The target was a bacterial protein of the PqqD family, or possibly one domain of it, and the binder was a nanobody of 118 residues.

Target sequence: MFGKKSSNINYLELTPLTAKEFTYENGFVTILIPKFKNALFKSMIPKKKSPYIKIKLDELGSGVWIAIDGIKKVENIVTELSEQFGEKIHPAEERIIKYLTELYGHKFIGFKELQKA

Starting nanobody: EVQLVESGGGLVQPGGSLRLSCAASDYFTLILWMGWYRQAPGKGREFVAAITGDDDTDYADSVKGRFTISRDNSKNTVYLQMNSLRAEDTAVYYCAAGVLTPGPRIYWGQGTQVTVSS

In silico complex, binder last:
């Protein structure tokens, strides 16, 4: 149940940064998760020979991920992706915030403002 | 909630071919694997084939060499090419996806009927 609104957090003002290695090819991001560090992934995935679990993002998810640069705030990312994808991503603000919140919960991204220091 | 939409089932003669497809209809889904299961009347659901994000594939022994699973790199769509079909392949074929977000859980399609009959 990630996404219970804290009384003190405005996600639009947060600055996301990626926390996992990834590849980007033909408009699609693949997130690389070291296999031996995550028991949850082991229980969900059949046999693998690679040292990584690979998660290919869809078109819109890849667009959001690539927009994360450790500089832009979520509100700027929402505006940028709305221009890029138009009606396809609508309602962009709600969907992007939910997506980033889920990525944060899985430690695939961080937020500068929520880090220690 | 993920919605999986199957298509491509039908009636075919022994030795024939069919191609099933399955698309995740929602964006922002982190899919770990997609695959196919089948269920014949009066039997349990059995594994057919699966593919992961790094294109690793796995097949039930009963379909190896006859069925091929693949994905469309441009979207979350998986295909099952079924060749040299036999009467024993008659079943409802279900798309399945192991999804991390929203989840973690396994999501199922509604199924598509494949009937192999002379």
């Amino acid at each position: 149940m990630f996404g219970k609104k804290s009384s003190n957090i405005n996600y639009l003002e947060l600055t996301p940064l990626t926390a996992k290695e990834f590849t980007y090819e033909n408009g699609f991001v693949t997130i690389l998760i070291p296999k031996f560090k995550n028991a949850l992934f082991k229980s969900m995935i059949p046999k693998k020979k690679s040292p990584y679990i690979k998660i290919k993002l869809d078109e819109l998810g890849s667009g959001v991920w690539i927009a994360i640069d450790g500089i832009k705030k979520v509100e700027n990312i929402v505006t940028e992706l709305s221009e890029q994808f138009g009606e396809k991503i609508h309602p962009a603000e709600e969907r992007i915030i939910k997506y980033l919140t889920e990525l944060y919960g899985h430690k695939f991204i961080g937020f500068k403002e929520l880090q220690k220091a | 909630e993920v919605q999986l939409v199957e298509s491509g089932g039908g009636l075919v003669q022994p030795g024939g071919s069919l191609r099933l497809s399955c698309a995740a209809s929602d964006y922002f889904t982190l899919i770990l694997w997609m695959g196919w299961y089948r269920q014949a009347p009066g039997k349990g659901r059995e594994f057919v084939a699966a593919i992961t994000g790094d294109d690793d594939t796995d097949y039930a022994d009963s379909v190896k060499g006859r069925f091929t699973i693949s994905r469309d790199n441009s979207k979350n769509t998986v295909y099952l090419q079924m060749n040299s079909l036999r009467a024993e392949d008659t079943a409802v074929y279900y798309c399945a996806a192991g999804v991390l977000t929203p989840g973690p859980r396994i999501y199922w399609g509604q199924g598509t009927q494949v009937t192999v009959s002379s």

The site combined helices bearing target Leu60, Arg95, Tyr99 and His106, a strand running from Tyr52 to Lys56, and loops carrying Phe41, Met44, Lys48 and Asp58. Residues are numbered sequentially along each chain, not by an antibody scheme. All structures and binding outcomes here were predicted by computer, and none was measured in an assay. Each mutant was made from the best design so far, called the parent, and compared with it.

## Mutant 1: D54E

Once D54E was introduced, the predicted interaction with the target persisted essentially unaltered. In CDR2, the binder's Asp54 had formed a salt bridge with target Lys48 and rested against Lys54. Glutamate, one methylene longer, kept only the Lys54 contact, suggesting that the bridge was dispensable. The starting design remained the parent.

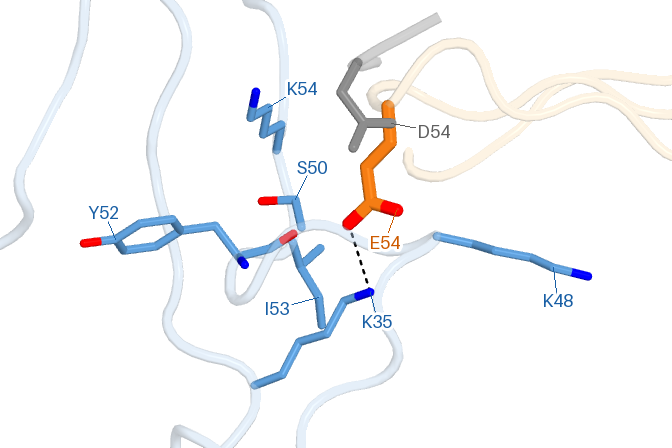
D54E near target Lys48 and Lys54, with the old side chain in gray, the new one in orange and target residues in blue. Each close-up shows one of several predicted models, with close polar atoms joined by dashes; only those that persist from model to model count as bonds in the text.

## Mutant 2: F28L

Introduced into the binder, F28L gave a compromised predicted affinity. Phe28 of CDR1 had nestled among target Leu60, Gly61, Val64, Ile89, Arg95 and Tyr99, with its backbone hydrogen-bonded to Asp58. The mutant could not be placed reliably on the target and was dropped. Leucine is hydrophobic too, but probably lacked the size and flat face to fill this pocket.

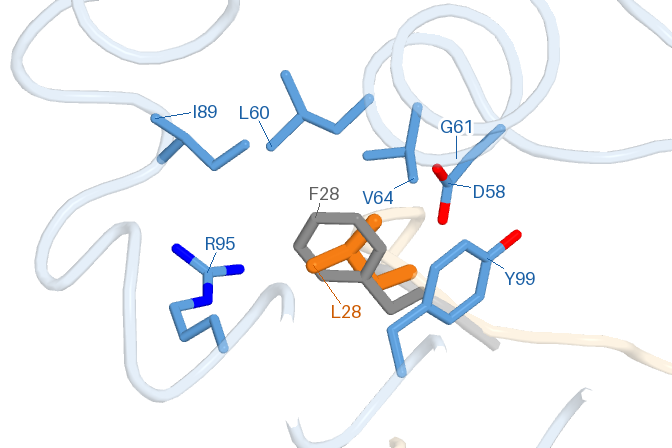
F28L among target Asp58, Leu60, Val64, Ile89, Arg95 and Tyr99.

## Mutant 3: L30A, L32I, T101S

Engineered into the parent, L30A, L32I and T101S loosened modelled binding. In CDR1, Leu30 had contacted target Ile55, Leu57, Tyr99, Leu103 and Phe108, while Leu32 lay against Met44, Ile45 and Ile55. Thr101 of CDR3 had met target Glu102 and His106. No dependable binding mode emerged. Alanine and serine remove carbon and isoleucine moves a branch, so poorer packing was plausible, though no single mutation could be blamed. None was kept.

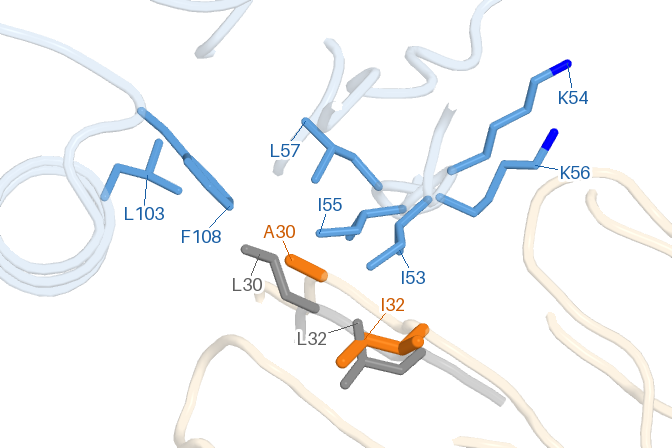
L30A and L32I beside target Ile55, Leu57, Leu103 and Phe108.

## Mutant 4: F28M, T52F, G53P

Together, F28M, T52F and G53P were expected to weaken binding severely. Methionine replaced the pocket-filling ring of Phe28 with a flexible chain. In CDR2, Thr52 and Gly53 had only grazed target Lys48 and Lys54, respectively, but a bulky ring next to a rigid proline could have distorted the loop. The complex was too uncertain to distinguish these explanations, and the parent stood.

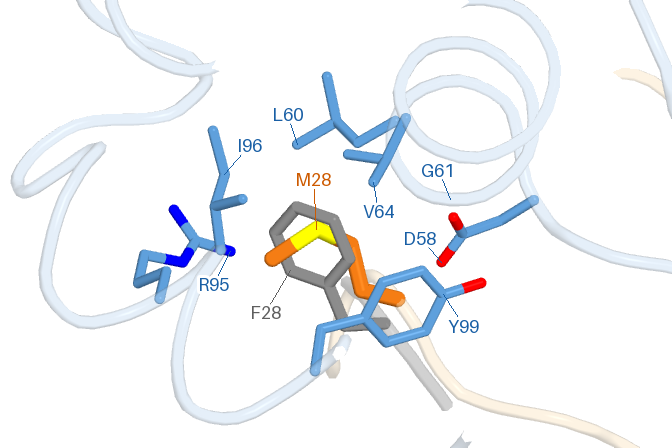
F28M with target Asp58, Leu60, Val64, Arg95 and Tyr99.

## Mutant 5: F28W, I31L, R105Y

The combination of F28W, I31L and R105Y was predicted to be strongly affinity-reducing. Ile31 of CDR1 had brushed target Ile55, and Arg105 of CDR3 had brushed Met44. Tryptophan kept position 28 aromatic but may have been too large for the pocket, although its companions could also have done the damage. The mutant found no convincing placement and was discarded.

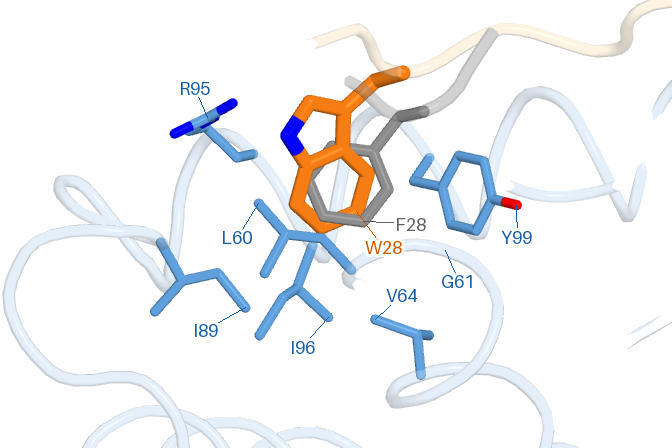
F28W amid target Leu60, Val64, Ile89, Arg95 and Tyr99.

## Mutant 6: G53Y, D54G, L100F

After G53Y, D54G and L100F, the binder showed a large loss in computed affinity relative to the parent. Leu100 of CDR3 had fitted against target Phe41, His106 and Phe108, where another ring might have been crowded. CDR2 also exchanged the glycine that skimmed target Lys54 for tyrosine and lost the carboxylate that paired with Lys48. With no trustworthy complex, the cause stayed open, and the mutations were set aside.

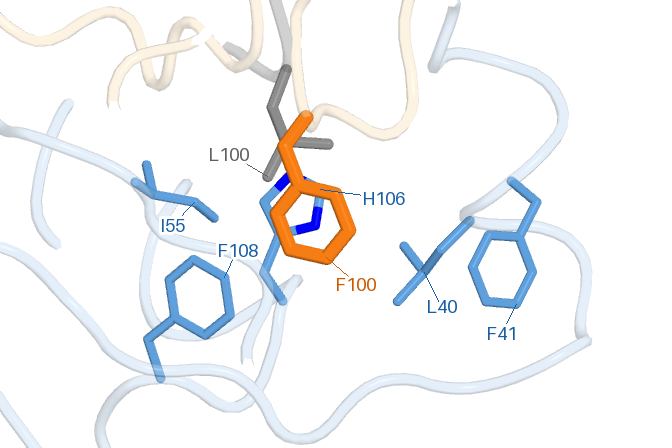
L100F beside target Leu40, Phe41, His106 and Phe108.

## Mutant 7: V99H

Once V99H was introduced, the predicted interaction weakened. Val99 of CDR3 had made only glancing contact with target Met44, yet the histidine mutant had no well-defined position on the target. That contact hardly explained the loss; the larger, more polar side chain may have unsettled the loop beside binder Leu100. Valine stayed.

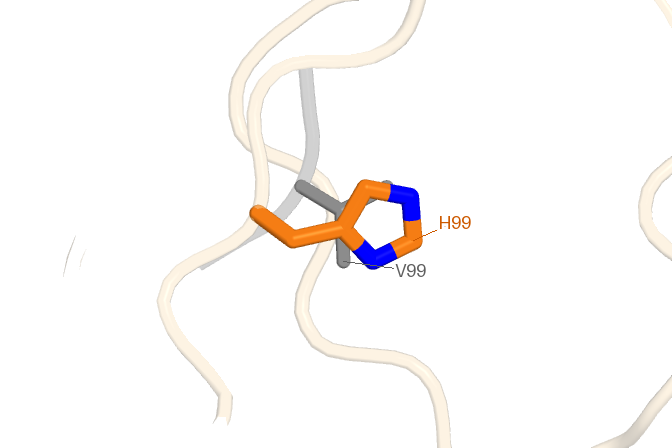
V99H, with no target residue close enough to be drawn.

## Mutant 8: Y27W, D56E, P104S

Introduced into the binder, Y27W, D56E and P104S lowered the predicted affinity. Tyr27 of CDR1 had lain against target Asp58, Leu60 and Lys88, whereas tryptophan only skimmed Asp58 and Arg95. Pro104 of CDR3 had covered target Leu40 and Met44, but serine scarcely reached Leu40. Binder Leu30 also left target Leu57, and Thr101 left Glu102.

In CDR2, Asp56 had hovered near target Lys47, Lys48 and Lys49, and Glu56 now formed a salt bridge with Lys35 and leaned on Lys49. That gain apparently could not repay the lost packing, and the parent was retained.

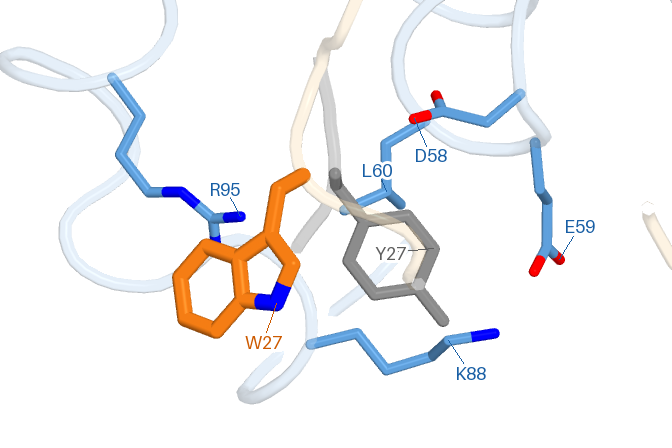
Y27W near target Asp58, Leu60, Lys88 and Arg95.

## Mutant 9: D54E, T57I, G98L

Engineered into the parent, D54E, T57I and G98L tightened modelled binding. The nanobody shifted on the target. Glu54 gave up the Lys48 salt bridge but hydrogen-bonded to target Thr30, paired backbone to backbone with Lys54, and lay against Lys54 and Lys56. Position 57 of CDR2, previously without a stable contact, gained a backbone hydrogen bond to target Lys49. In CDR3, Gly98 had grazed target Met44, while leucine made no consistent contact.

Elsewhere, binder Thr52 met target Ile53, Asn73 met Lys56, and the Leu100 backbone bonded to His106, although Leu30 left Tyr99 and Leu103. Since D54E alone had been neutral, the gain seemed to require at least one of its companions, perhaps through reshaped loops. This mutant became the parent.

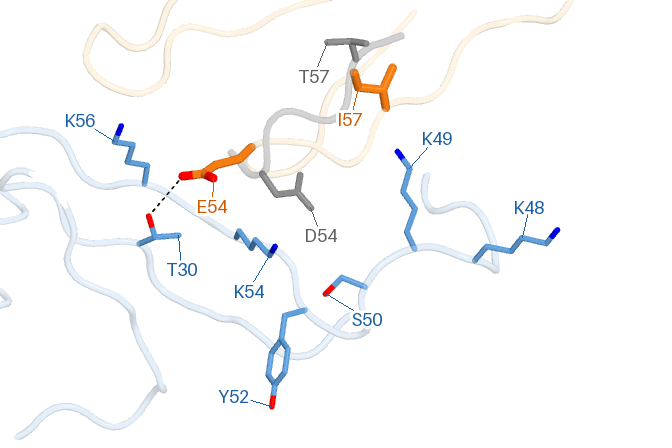
D54E and T57I near target Thr30, Lys48, Lys49, Lys54 and Lys56.

## Mutant 10: T29V, D58N, G103D

The set T29V, D58N and G103D was expected to improve binding. Position 29 of CDR1 only brushed target Asp58 before and after, and position 58 of CDR2 had no lasting contact in either form. Asp103 of CDR3 lost glycine's faint contact with target Glu102 and His106.

The mutated residues' own contacts therefore did not explain the gain. Nearby, the backbone of binder Thr101 bonded to target His106, and Leu30 traded Ile55, Leu57 and Phe108 for Tyr99 and Leu103, hinting at an indirect effect. All three mutations were carried into the new parent.

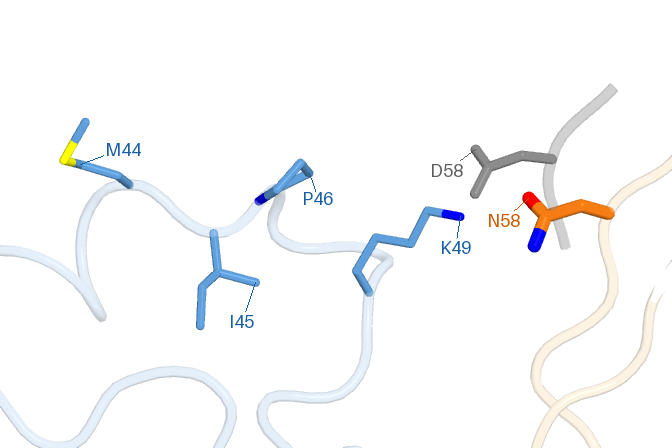
D58N near target Met44, Ile45, Pro46 and Lys49.

## Mutant 11: L30F, I31H, P102T

In the prediction, L30F, I31H and P102T together were strongly affinity-reducing. Binder Leu30 had sat against target Tyr99 and Leu103, where phenylalanine may not have fitted. Ile31 had lightly touched target Ile55, and Pro102 of CDR3 had done likewise with Glu102 and His106. Losing the proline could also have slackened that loop. No credible complex was obtained, and the parent was unchanged.

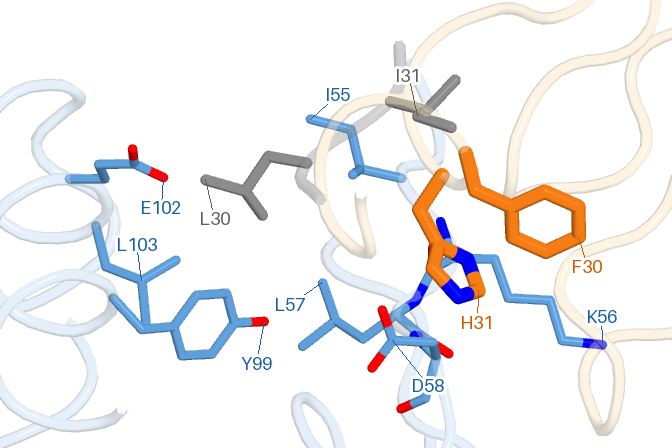
L30F and I31H, laid onto the parent's pose, near target Ile55, Leu57, Tyr99 and Leu103.

## Mutant 12: L98D

After L98D, computed affinity fell far below the parent's. Binder Leu98 had no persistent target contact, so no specific lost interaction accounted for the result, and the mutant could not be positioned with confidence. Both glycine and leucine had been tolerated here, suggesting that a negative charge near the base of CDR3 disturbed the loop or suited its surroundings poorly. Leucine was kept.

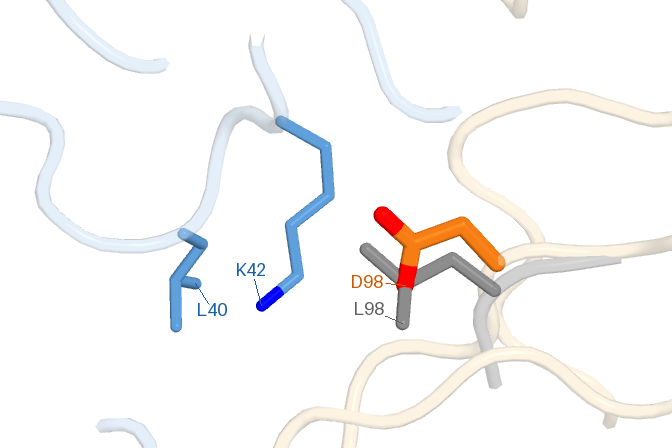
L98D near target Leu40 and Lys42.

## Mutant 13: V29T, I57T, L98G

Once V29T, I57T and L98G restored three starting residues, the predicted interaction weakened. Binder Thr29 regained a backbone hydrogen bond to target Asp58, and Glu54 picked up contact with Lys54. Positions 57 and 98 held no steady contact in either design in this comparison. However, binder Leu30 left target Tyr99, and both Leu100 and Thr101 lost their backbone bonds to His106. One or more of the replaced hydrophobic residues had probably helped position the loops, and all three stayed in the parent.

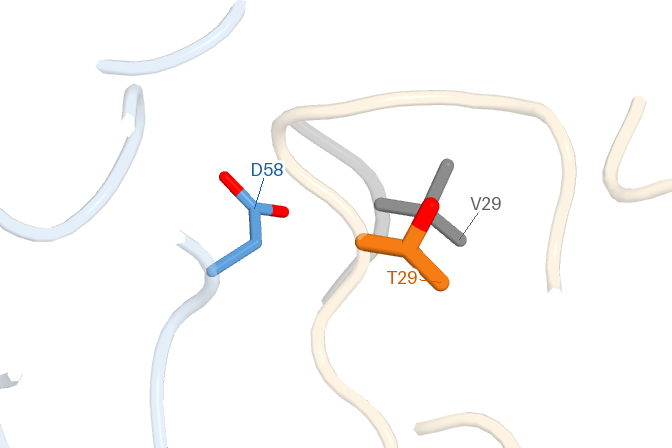
V29T beside target Asp58.

## Mutant 14: F28N

Introduced into the binder, F28N severely compromised predicted affinity, more than F28L had in its own parent. Small, polar asparagine offered little to replace the ring's packing against target Leu60, Val64, Ile89 and Tyr99, and the binding mode became uncertain. The two single substitutions suggested that this pocket needed both hydrophobicity and the right shape. Phe28 remained.

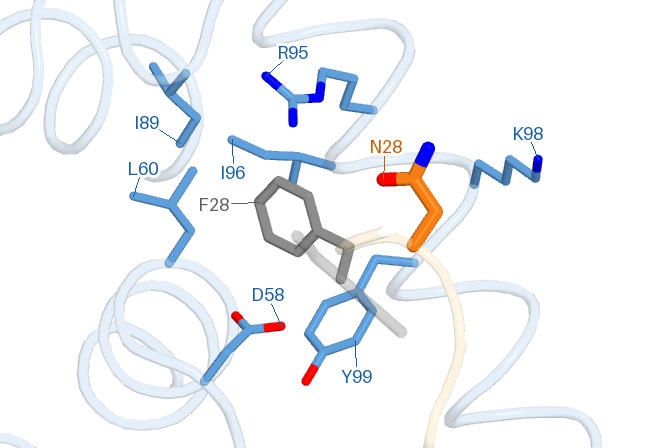
F28N, laid onto the parent's pose, near target Asp58, Leu60, Ile89, Arg95 and Tyr99.

## Mutant 15: Y27I, D55V, L100I

Engineered into the parent, Y27I, D55V and L100I greatly loosened modelled binding. Binder Tyr27 had covered target Asp58, Leu60 and Lys88, and Asp55 of CDR2 had formed a salt bridge with Lys54. Leu100 had rested on target His106 and Phe108, with its backbone bonded to His106. The mutations removed a ring, a charge and leucine's shape at once, leaving no reliable complex to show which mattered most. They were rejected.

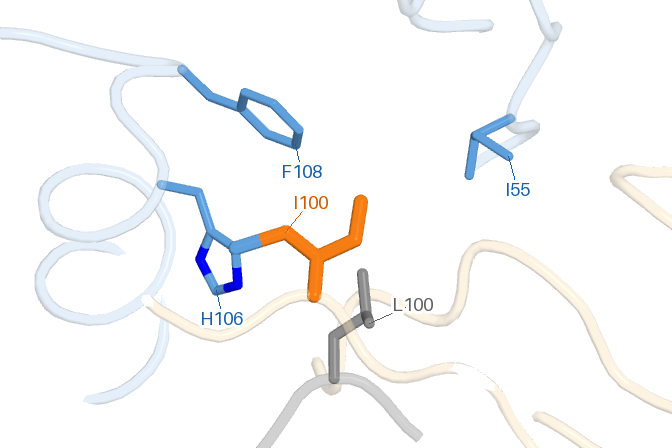
L100I beside target Ile55, His106 and Phe108.

## Mutant 16: D56S

D56S was expected to improve binding. Binder Asp56 had lacked a stable partner, whereas serine settled against target Lys48. Binder Glu54 gained packing on target Lys54 and a hydrogen bond to its backbone. Leu30 exchanged target Tyr99 for Glu102, and Thr101 lost its bond to His106. Despite the nearby lysines, a small neutral residue apparently let CDR2 sit better than an unpaired carboxylate had. The mutation was kept.

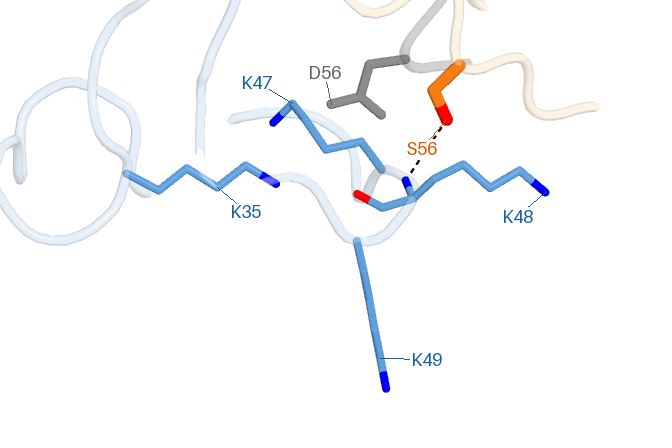
D56S near target Lys35, Lys47, Lys48 and Lys49.

## The resulting design

Mutant 16 was the best design overall, carrying T29V, D54E, D56S, T57I, D58N, G98L and G103D. Its predicted binding was far better than that of the starting nanobody, although the modelled interface was only moderately confident.

Final nanobody: EVQLVESGGGLVQPGGSLRLSCAASDYFVLILWMGWYRQAPGKGREFVAAITGEDSINYADSVKGRFTISRDNSKNTVYLQMNSLRAEDTAVYYCAALVLTPDPRIYWGQGTQVTVSS

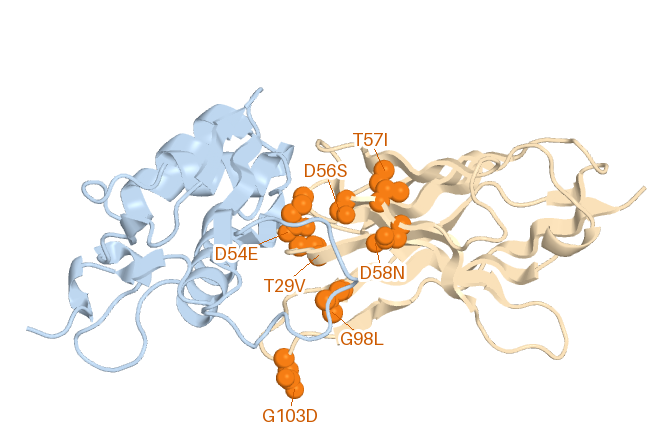
The whole final complex, with the target in pale blue, the binder in pale orange and side chains that differ from the start as orange spheres.

## What the predictions favored

Above all, the predictions favored phenylalanine at binder position 28, filling the pocket around target Leu60, Val64, Ile89 and Tyr99, with Tyr27 alongside. Leucines at binder positions 30, 32 and 100 covered target Leu103, Phe41 with Ile55, and His106 with Phe108, respectively. Binder Trp33, Leu98 and Pro104 met target Ile45, Met44 and Leu40. Support for most of these preferences came from contacts and combined mutations, so it was less direct than for Phe28.

Polar residues served the edges. Binder Asp26 and Asp55 formed salt bridges with target Arg95 and Lys56, Glu54 bonded to the Lys54 backbone, and framework Asn76 bonded to Asp58. At binder position 56, small neutral serine was preferred to aspartate.

The changes to avoid were replacing Phe28, putting aspartate at binder position 98 or histidine at 99, and trading close packing for an extra salt bridge. Every predicted gain left the aromatic and leucine anchors of the starting design in place and altered the residues around them.